# Substitutions in a minibinder against a Lactococcus Spx/MgsR protein

The target was an Spx/MgsR family RNA polymerase-binding regulatory protein from Lactococcus.

Target sequence: MIKVFVKPGSGSCRSAIKWFKKLDIPFQLIQLKDLSKEDLIHILSLTDQGVNQLITQNRGNSSAKGYQVRKHMDESASFDDLLELIRAHPETIKAPIITDEHKLLIGYNDEEIRTFIPRIKRDLQWQQFLH

Starting binder sequence: MSYEEELLEKIREYVRKAIKEAYASGKLKGNMSRQEKFNVLKAYVMVRVFKRFKREIRRAENPEEFEEKVKREVRKIAYGVLYGSELEEILQ

Predicted complex (target, then binder):
């Protein structure tokens, strides 16, 4: 089951939702404020980049909250502490986060999001293209 | 239990043993960040797991898919050690 984790006020989140709906690909929409411990552990298990990959990297006016989240994730925060910070301050987290059982995509990307197209749907598109 | 379920349990046990060895050998320095500890721990464990269980993994129904499942389990256990309570259980 494809899961799309989103936050309010994100154009990239709206683009991802629109893309899956346009292609009639089923997905579960989850607000980052409702992120479960199991979902967080799964997201982290899909990447070698670690917890820091999830944190927004705003070069301009980085929020003090984003800095605190990075500090906690890097020093001594437990999973429960991380979940509380993410749920309370989803603006510090990169979004959308898109998963299935095997794949992770952070952010909206026109090319990488295509890896979530089911094989049957992809094969039919190739057949039509080759004719 | 299926072959893959039984194998995965053996791999989990070996992963915990390899983590204990990594701590005992001093590879995880006190001044390292959590990210640095994760990178070292994951690399140490993955090399040993895939060397030890190479033949068994190749016998899985879909070896490439099972290999990715093993990688996810290594990452989960490593995160459980670094951000959870699993380290105390491993070091007993």

All structures here were modelled, so every effect on binding is a prediction rather than a measurement.

## Around the target's S45 and D48

The first variant, R75Y in the binder's third helix, was predicted to underperform the starting design. The arginine had formed a salt bridge with target D48 and a hydrogen bond to the backbone of target S45. Tyrosine still lay against this patch but made neither bond, suggesting that filling the space could not replace the polar interactions.

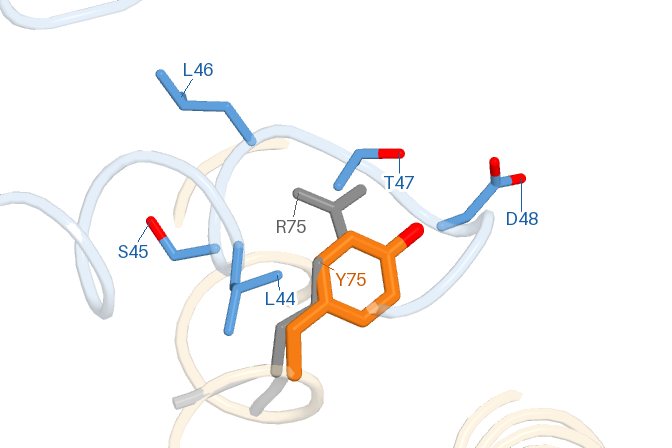
R75Y beside target S45, T47 and D48, with the old side chain in gray, the new one in orange and target residues in blue. The close-ups each come from a single predicted structure, whose polar contacts are dashed; only those that persist from model to model count as bonds in the text.

In the K42P variant, predicted binding was greatly diminished. The lysine, in the binder's second helix, had paired its charge with target D48, and with proline the complex could not be modelled reliably. Proline both removes the charge and disrupts helical backbone bonding, so either effect may have been responsible.

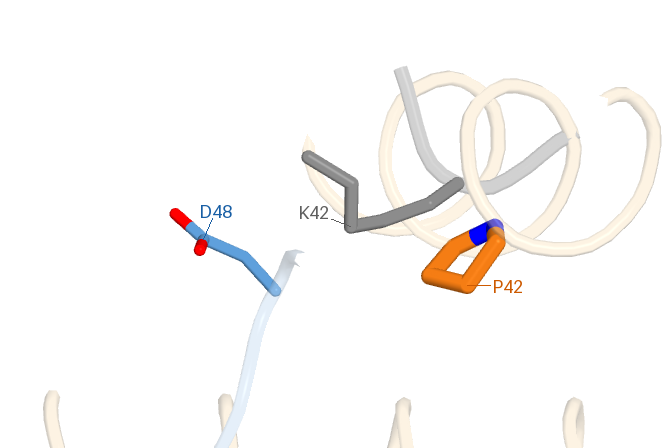
K42P beside target D48.

R75S made the binder far worse at binding in the model. No dependable bound arrangement emerged. Serine is short and uncharged, and probably could not reach the target S45 backbone or stand in for arginine opposite D48.

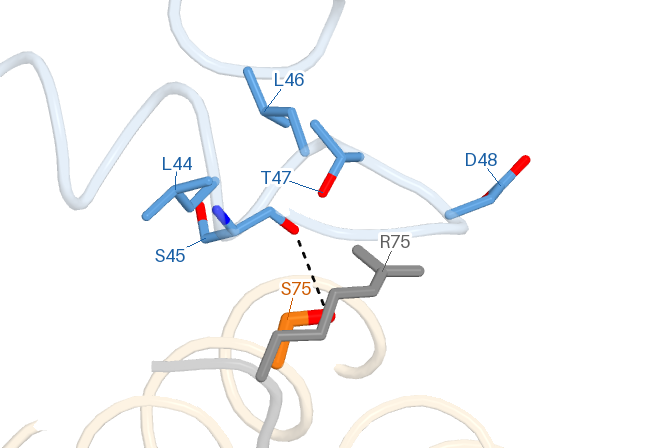
R75S with target residues L44 to D48.

With K76R, the binder was expected to bind about as tightly as before. The lysine, in the third helix, had rested on target I41 and S45, while arginine touched only I41. Exchanging one long, positive side chain for another apparently mattered little where there was no salt bridge, and the lysine stayed.

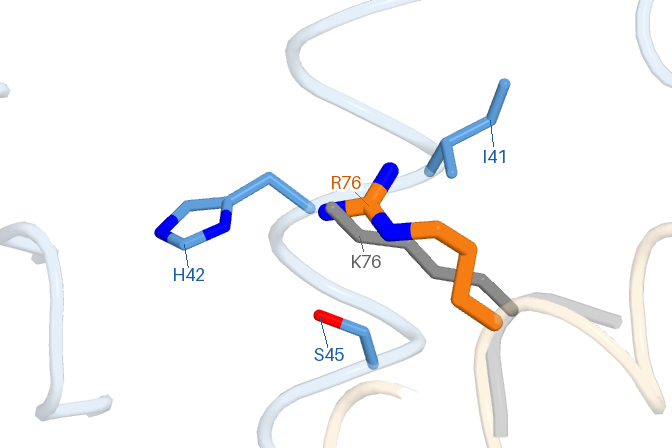
K76R near target I41, H42 and S45.

Following N39W, the complex showed impaired predicted binding. This second-helix asparagine had only grazed target D48, yet tryptophan left the binder's placement uncertain. A large ring may have crowded the neighboring target loop, so a position with little contact is not necessarily free space. The starting design remained the best design so far.

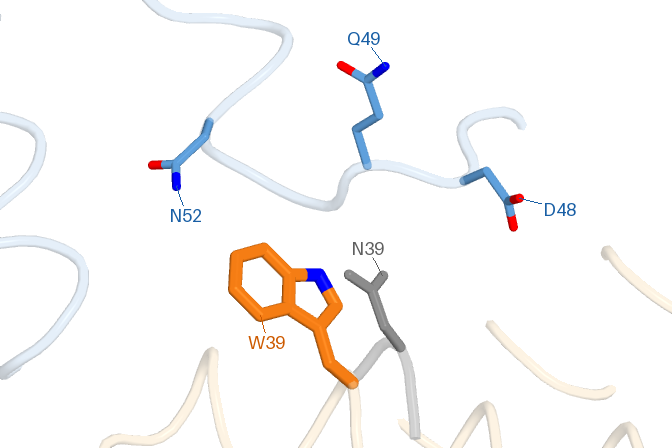
N39W near target D48, Q49 and N52.

## The target's Q49 to N52 stretch

The binder bearing Q35N outperformed the best design so far in the predictions. This second-helix glutamine had hydrogen-bonded to target D74 and the backbone of Q49. Asparagine, one carbon shorter, gave up D74 but bonded to the backbones of target Q49, V51 and N52 and rested against G50 and N52.

Binder F38 and N39 also gained contacts with target Q49, while binder R34, R72 and R75 each lost some packing. The shorter amide seemingly let the helix settle against this stretch of backbone. Q35N was carried forward.

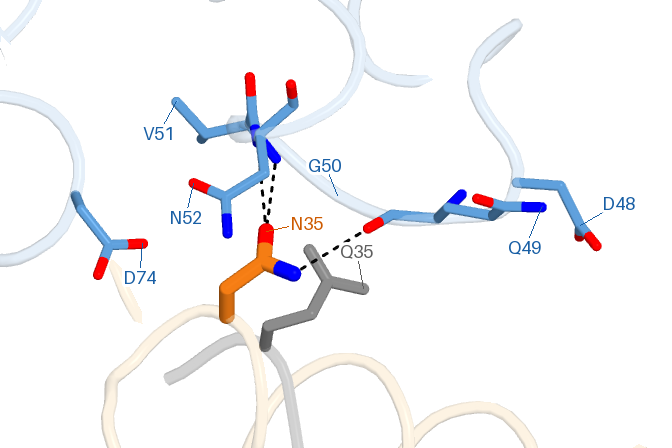
Q35N with target Q49, G50, V51, N52 and D74.

F38M was predicted to fall far short of this new best design. The phenylalanine, about a turn along the helix from N35, had lain against target Q49 and G50. Methionine found no lasting contact, and binder N35 lost its bonds to the target Q49 and V51 backbones. Glycine leaves the backbone exposed, which may suit a flat ring better than a flexible chain.

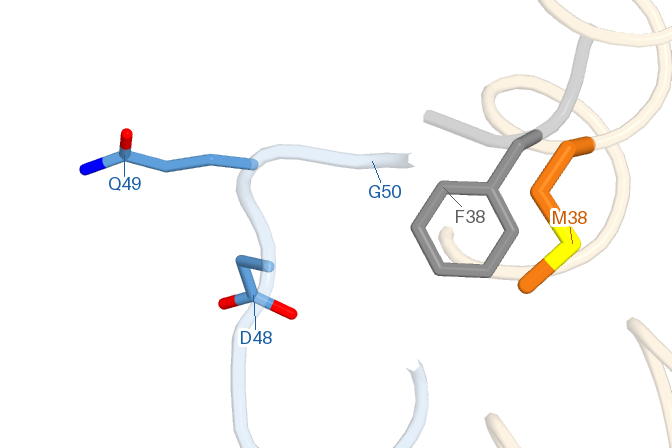
F38M beside target D48, Q49 and G50.

## From the target's D74 to L82

In the Y83E variant, modelled binding was sharply reduced. The tyrosine, in the third helix, had packed against target V51, S78, F79 and L82, with a backbone-to-backbone hydrogen bond to F79. Glutamate yielded no trustworthy complex, plausibly because it removed the ring and put a charge against a largely hydrophobic patch.

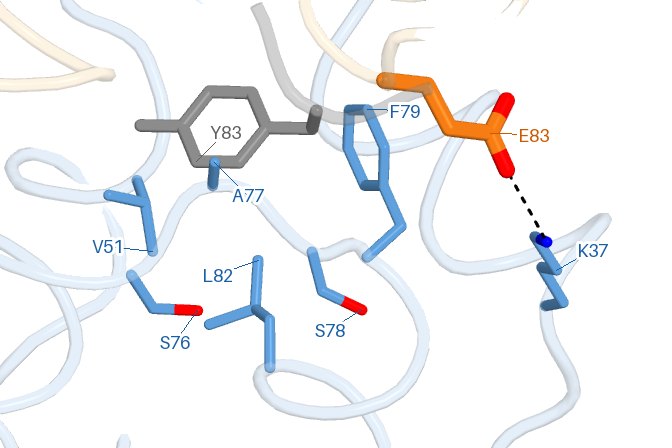
Y83E with target V51, S78, F79 and L82.

R34M made the binder's predicted binding much worse. The arginine, in the second helix, had hydrogen-bonded to the backbone of target S76 and touched A77. Methionine, whose side chain cannot donate such a bond, lay against target D74 instead. Binder N35 and N39 lost backbone bonds to target N52 and Q49 respectively, suggesting that the arginine helped position its neighbors.

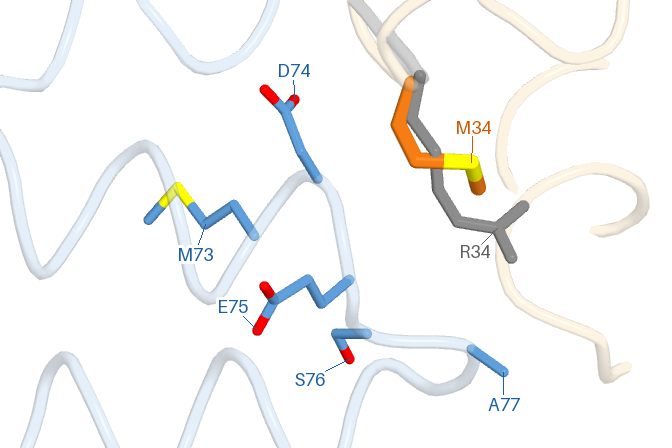
R34M with target residues M73 to A77.

## The target's loop after L46 and its flanking helix

With F38L, the binder was expected to bind far less tightly. The ring's contacts with target Q49 and G50 gave way to a complex that could not be placed with confidence. Since leucine and methionine are both hydrophobic and both fared badly, the size and flatness of phenylalanine probably mattered.

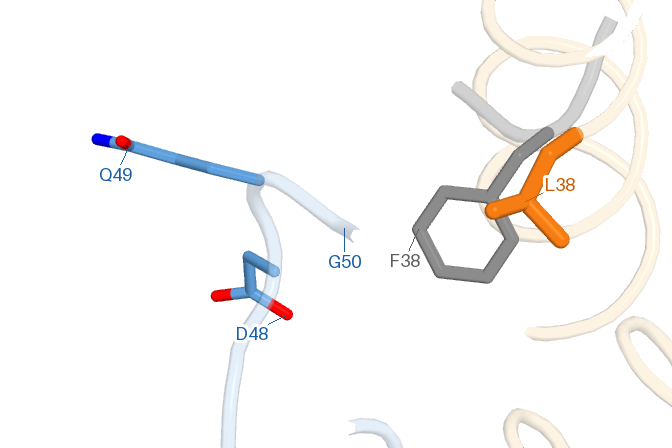
F38L beside target D48, Q49 and G50.

Following R75K, the modelled complex showed weaker binding. Lysine kept the salt bridge with target D48 and the hydrogen bonds to the S45 and T47 backbones, so its own contacts did not explain the decline. Elsewhere, binder K42 lost its salt bridge and binder Y79 moved a backbone bond from target G50 to L44. Arginine's broad, flat tip may have held this region in a better arrangement.

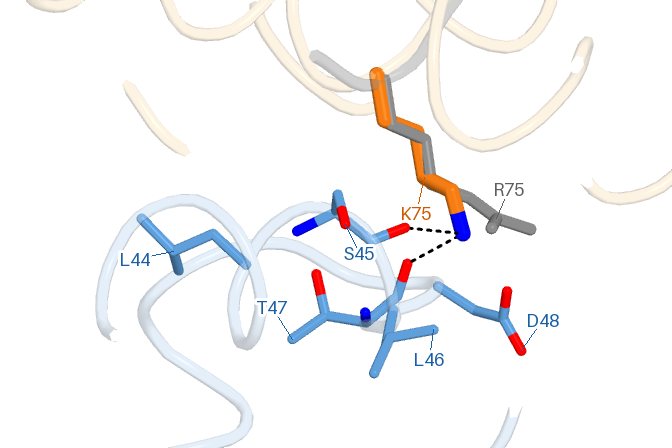
R75K with target S45, T47 and D48.

The binder bearing R72K was predicted to perform much like the best design so far. This third-helix arginine had rested on target L46, whereas lysine touched S45 and hydrogen-bonded to the backbone of E101. The two sets of contacts appeared to be roughly interchangeable, and the arginine was retained.

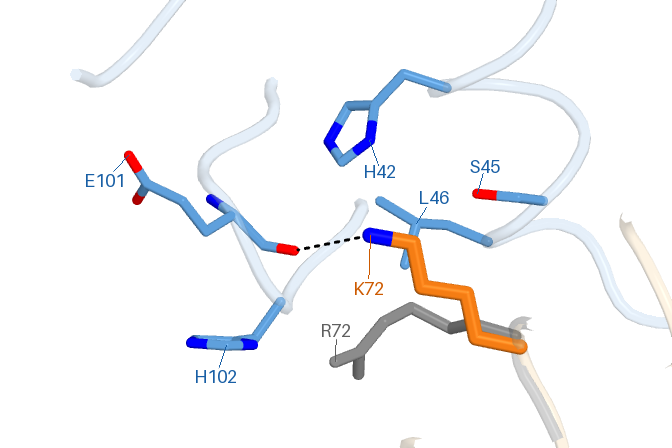
R72K near target S45, L46, E101 and H102.

## The target's I41, S45 and F79

Y83F was predicted to underperform the best design so far by a wide margin. Phenylalanine left the patch formed by target V51, F79 and L82 to lie against S76, and its backbone bond shifted from target F79 to S78. Only a hydroxyl had been removed, and that group had no evident hydrogen bond to the target. It may have helped orient the ring, but the contacts did not show how.

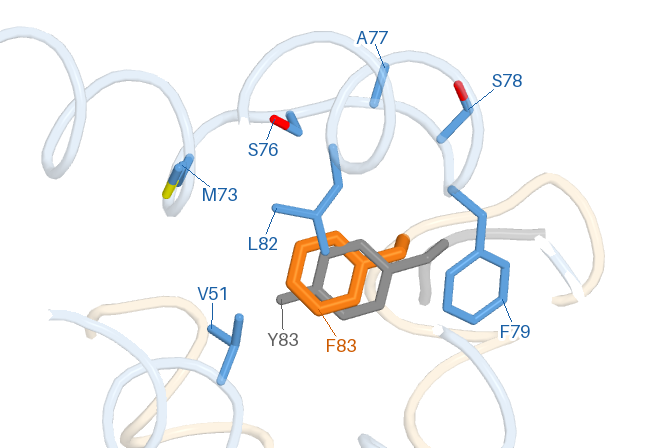
Y83F with target V51, S76, S78, F79 and L82.

In the K76F variant, predicted binding was diminished. The lysine had by now been resting on target S45, and phenylalanine lay against I41 instead. Binder R34 and R72 gained contacts, but the design still fared worse. The rigid ring may have fitted awkwardly against the target helix, although the contacts gave no clear cause.

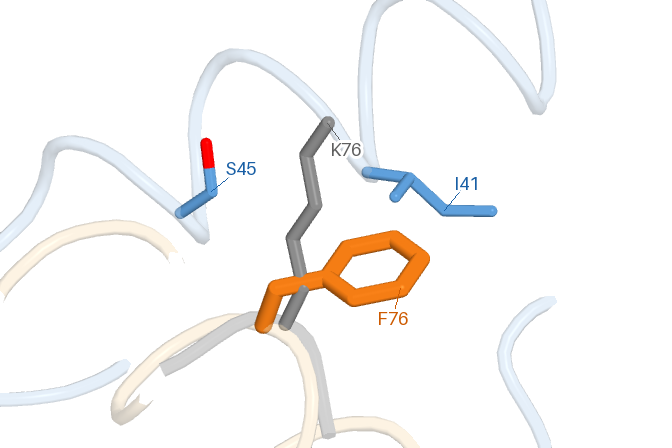
K76F beside target I41 and S45.

Y79L made the binder bind the target better in the model. This third-helix tyrosine had packed against target L44, G50 and F79 and hydrogen-bonded to T47 and the G50 backbone. Leucine gave up those bonds, kept the contacts with L44 and F79, and added S45.

A compact hydrophobic side chain perhaps fitted this spot well enough to outweigh the losses, which included the salt bridge from binder K42 and the bond from binder N35 to the target N52 backbone. Y79L joined Q35N in the best design so far.

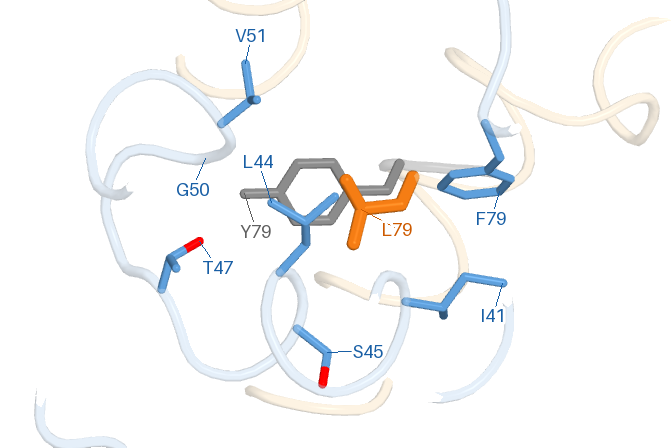
Y79L with target L44, S45, T47, G50 and F79.

With K76L, the binder was expected to bind more tightly. Leucine rested on target S45 just as lysine had, while binder R72 moved from target L46 and H102 onto S45. The contacts explained little, but leucine favors helices and can cover a surface without burying a charge. Given the earlier arginine and phenylalanine variants, moderate size may have mattered along with hydrophobicity, although those were made before Y79L. K76L was kept.

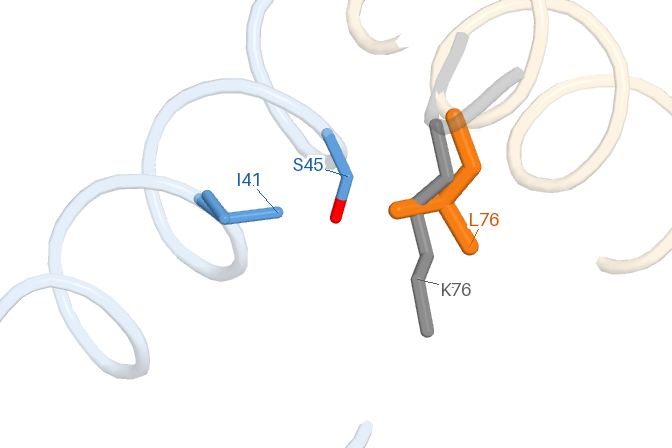
K76L beside target I41 and S45.

Following G80F, the complex showed essentially unchanged predicted binding. The glycine, in the third helix, had hardly reached target F79, while phenylalanine packed against both I41 and F79. There was apparently room for a ring, but the added contact brought no clear benefit, and the glycine stayed.

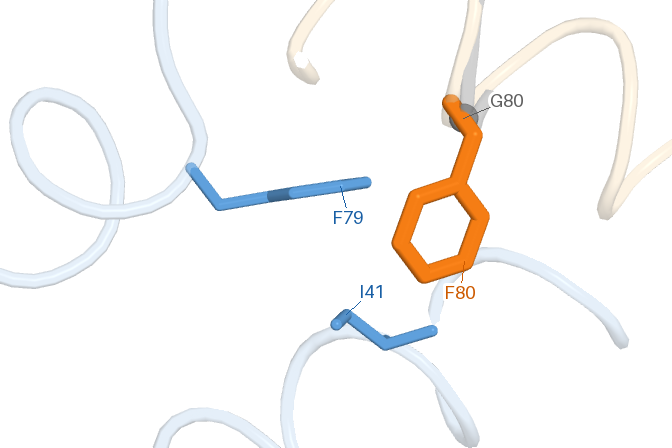
G80F beside target I41 and F79.

## The interface as a whole

The best design overall carried Q35N, Y79L and K76L. It was predicted to bind far better than the starting design, and its interface was modelled with confidence.

Final binder sequence: MSYEEELLEKIREYVRKAIKEAYASGKLKGNMSRNEKFNVLKAYVMVRVFKRFKREIRRAENPEEFEEKVKREVRLIALGVLYGSELEEILQ

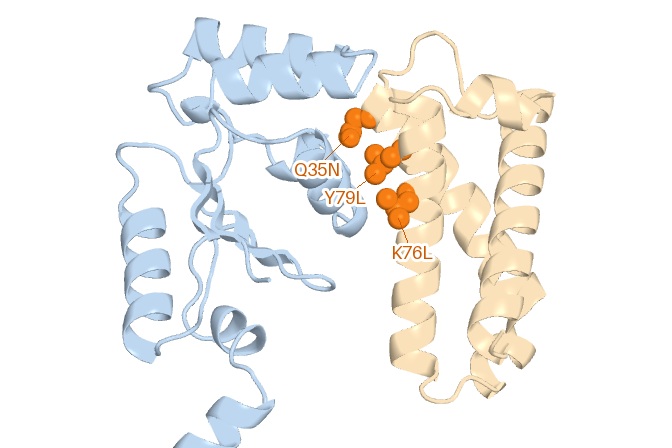
The whole final complex, with the target in pale blue, the binder in pale orange and the side chains that differ from the start as orange spheres.

On the binder's second helix, the predictions favored side chains that suit the target's exposed backbone from Q49 to N52: a short amide at position 35, a phenylalanine ring at 38 and asparagine over tryptophan at 39. They also favored arginine at 34, beside target A77. Binder K42 stayed close to target D48, although it was compared only with proline.

On the third helix, they favored arginine at 75, pairing with target D48 and bonding to the S45 and T47 backbones. Leucines suited positions 76 and 79, which together covered target L44, S45 and F79, and tyrosine suited position 83, against target S78, F79 and L82. Position 72 tolerated lysine, and position 80 tolerated phenylalanine.

The predictions argued against proline at binder position 42, bulky rings at 39 or 76, and negative charge at 83. They also disfavored every replacement tried for binder R34, F38, R75 and Y83, even such conservative substitutions as R75K and Y83F.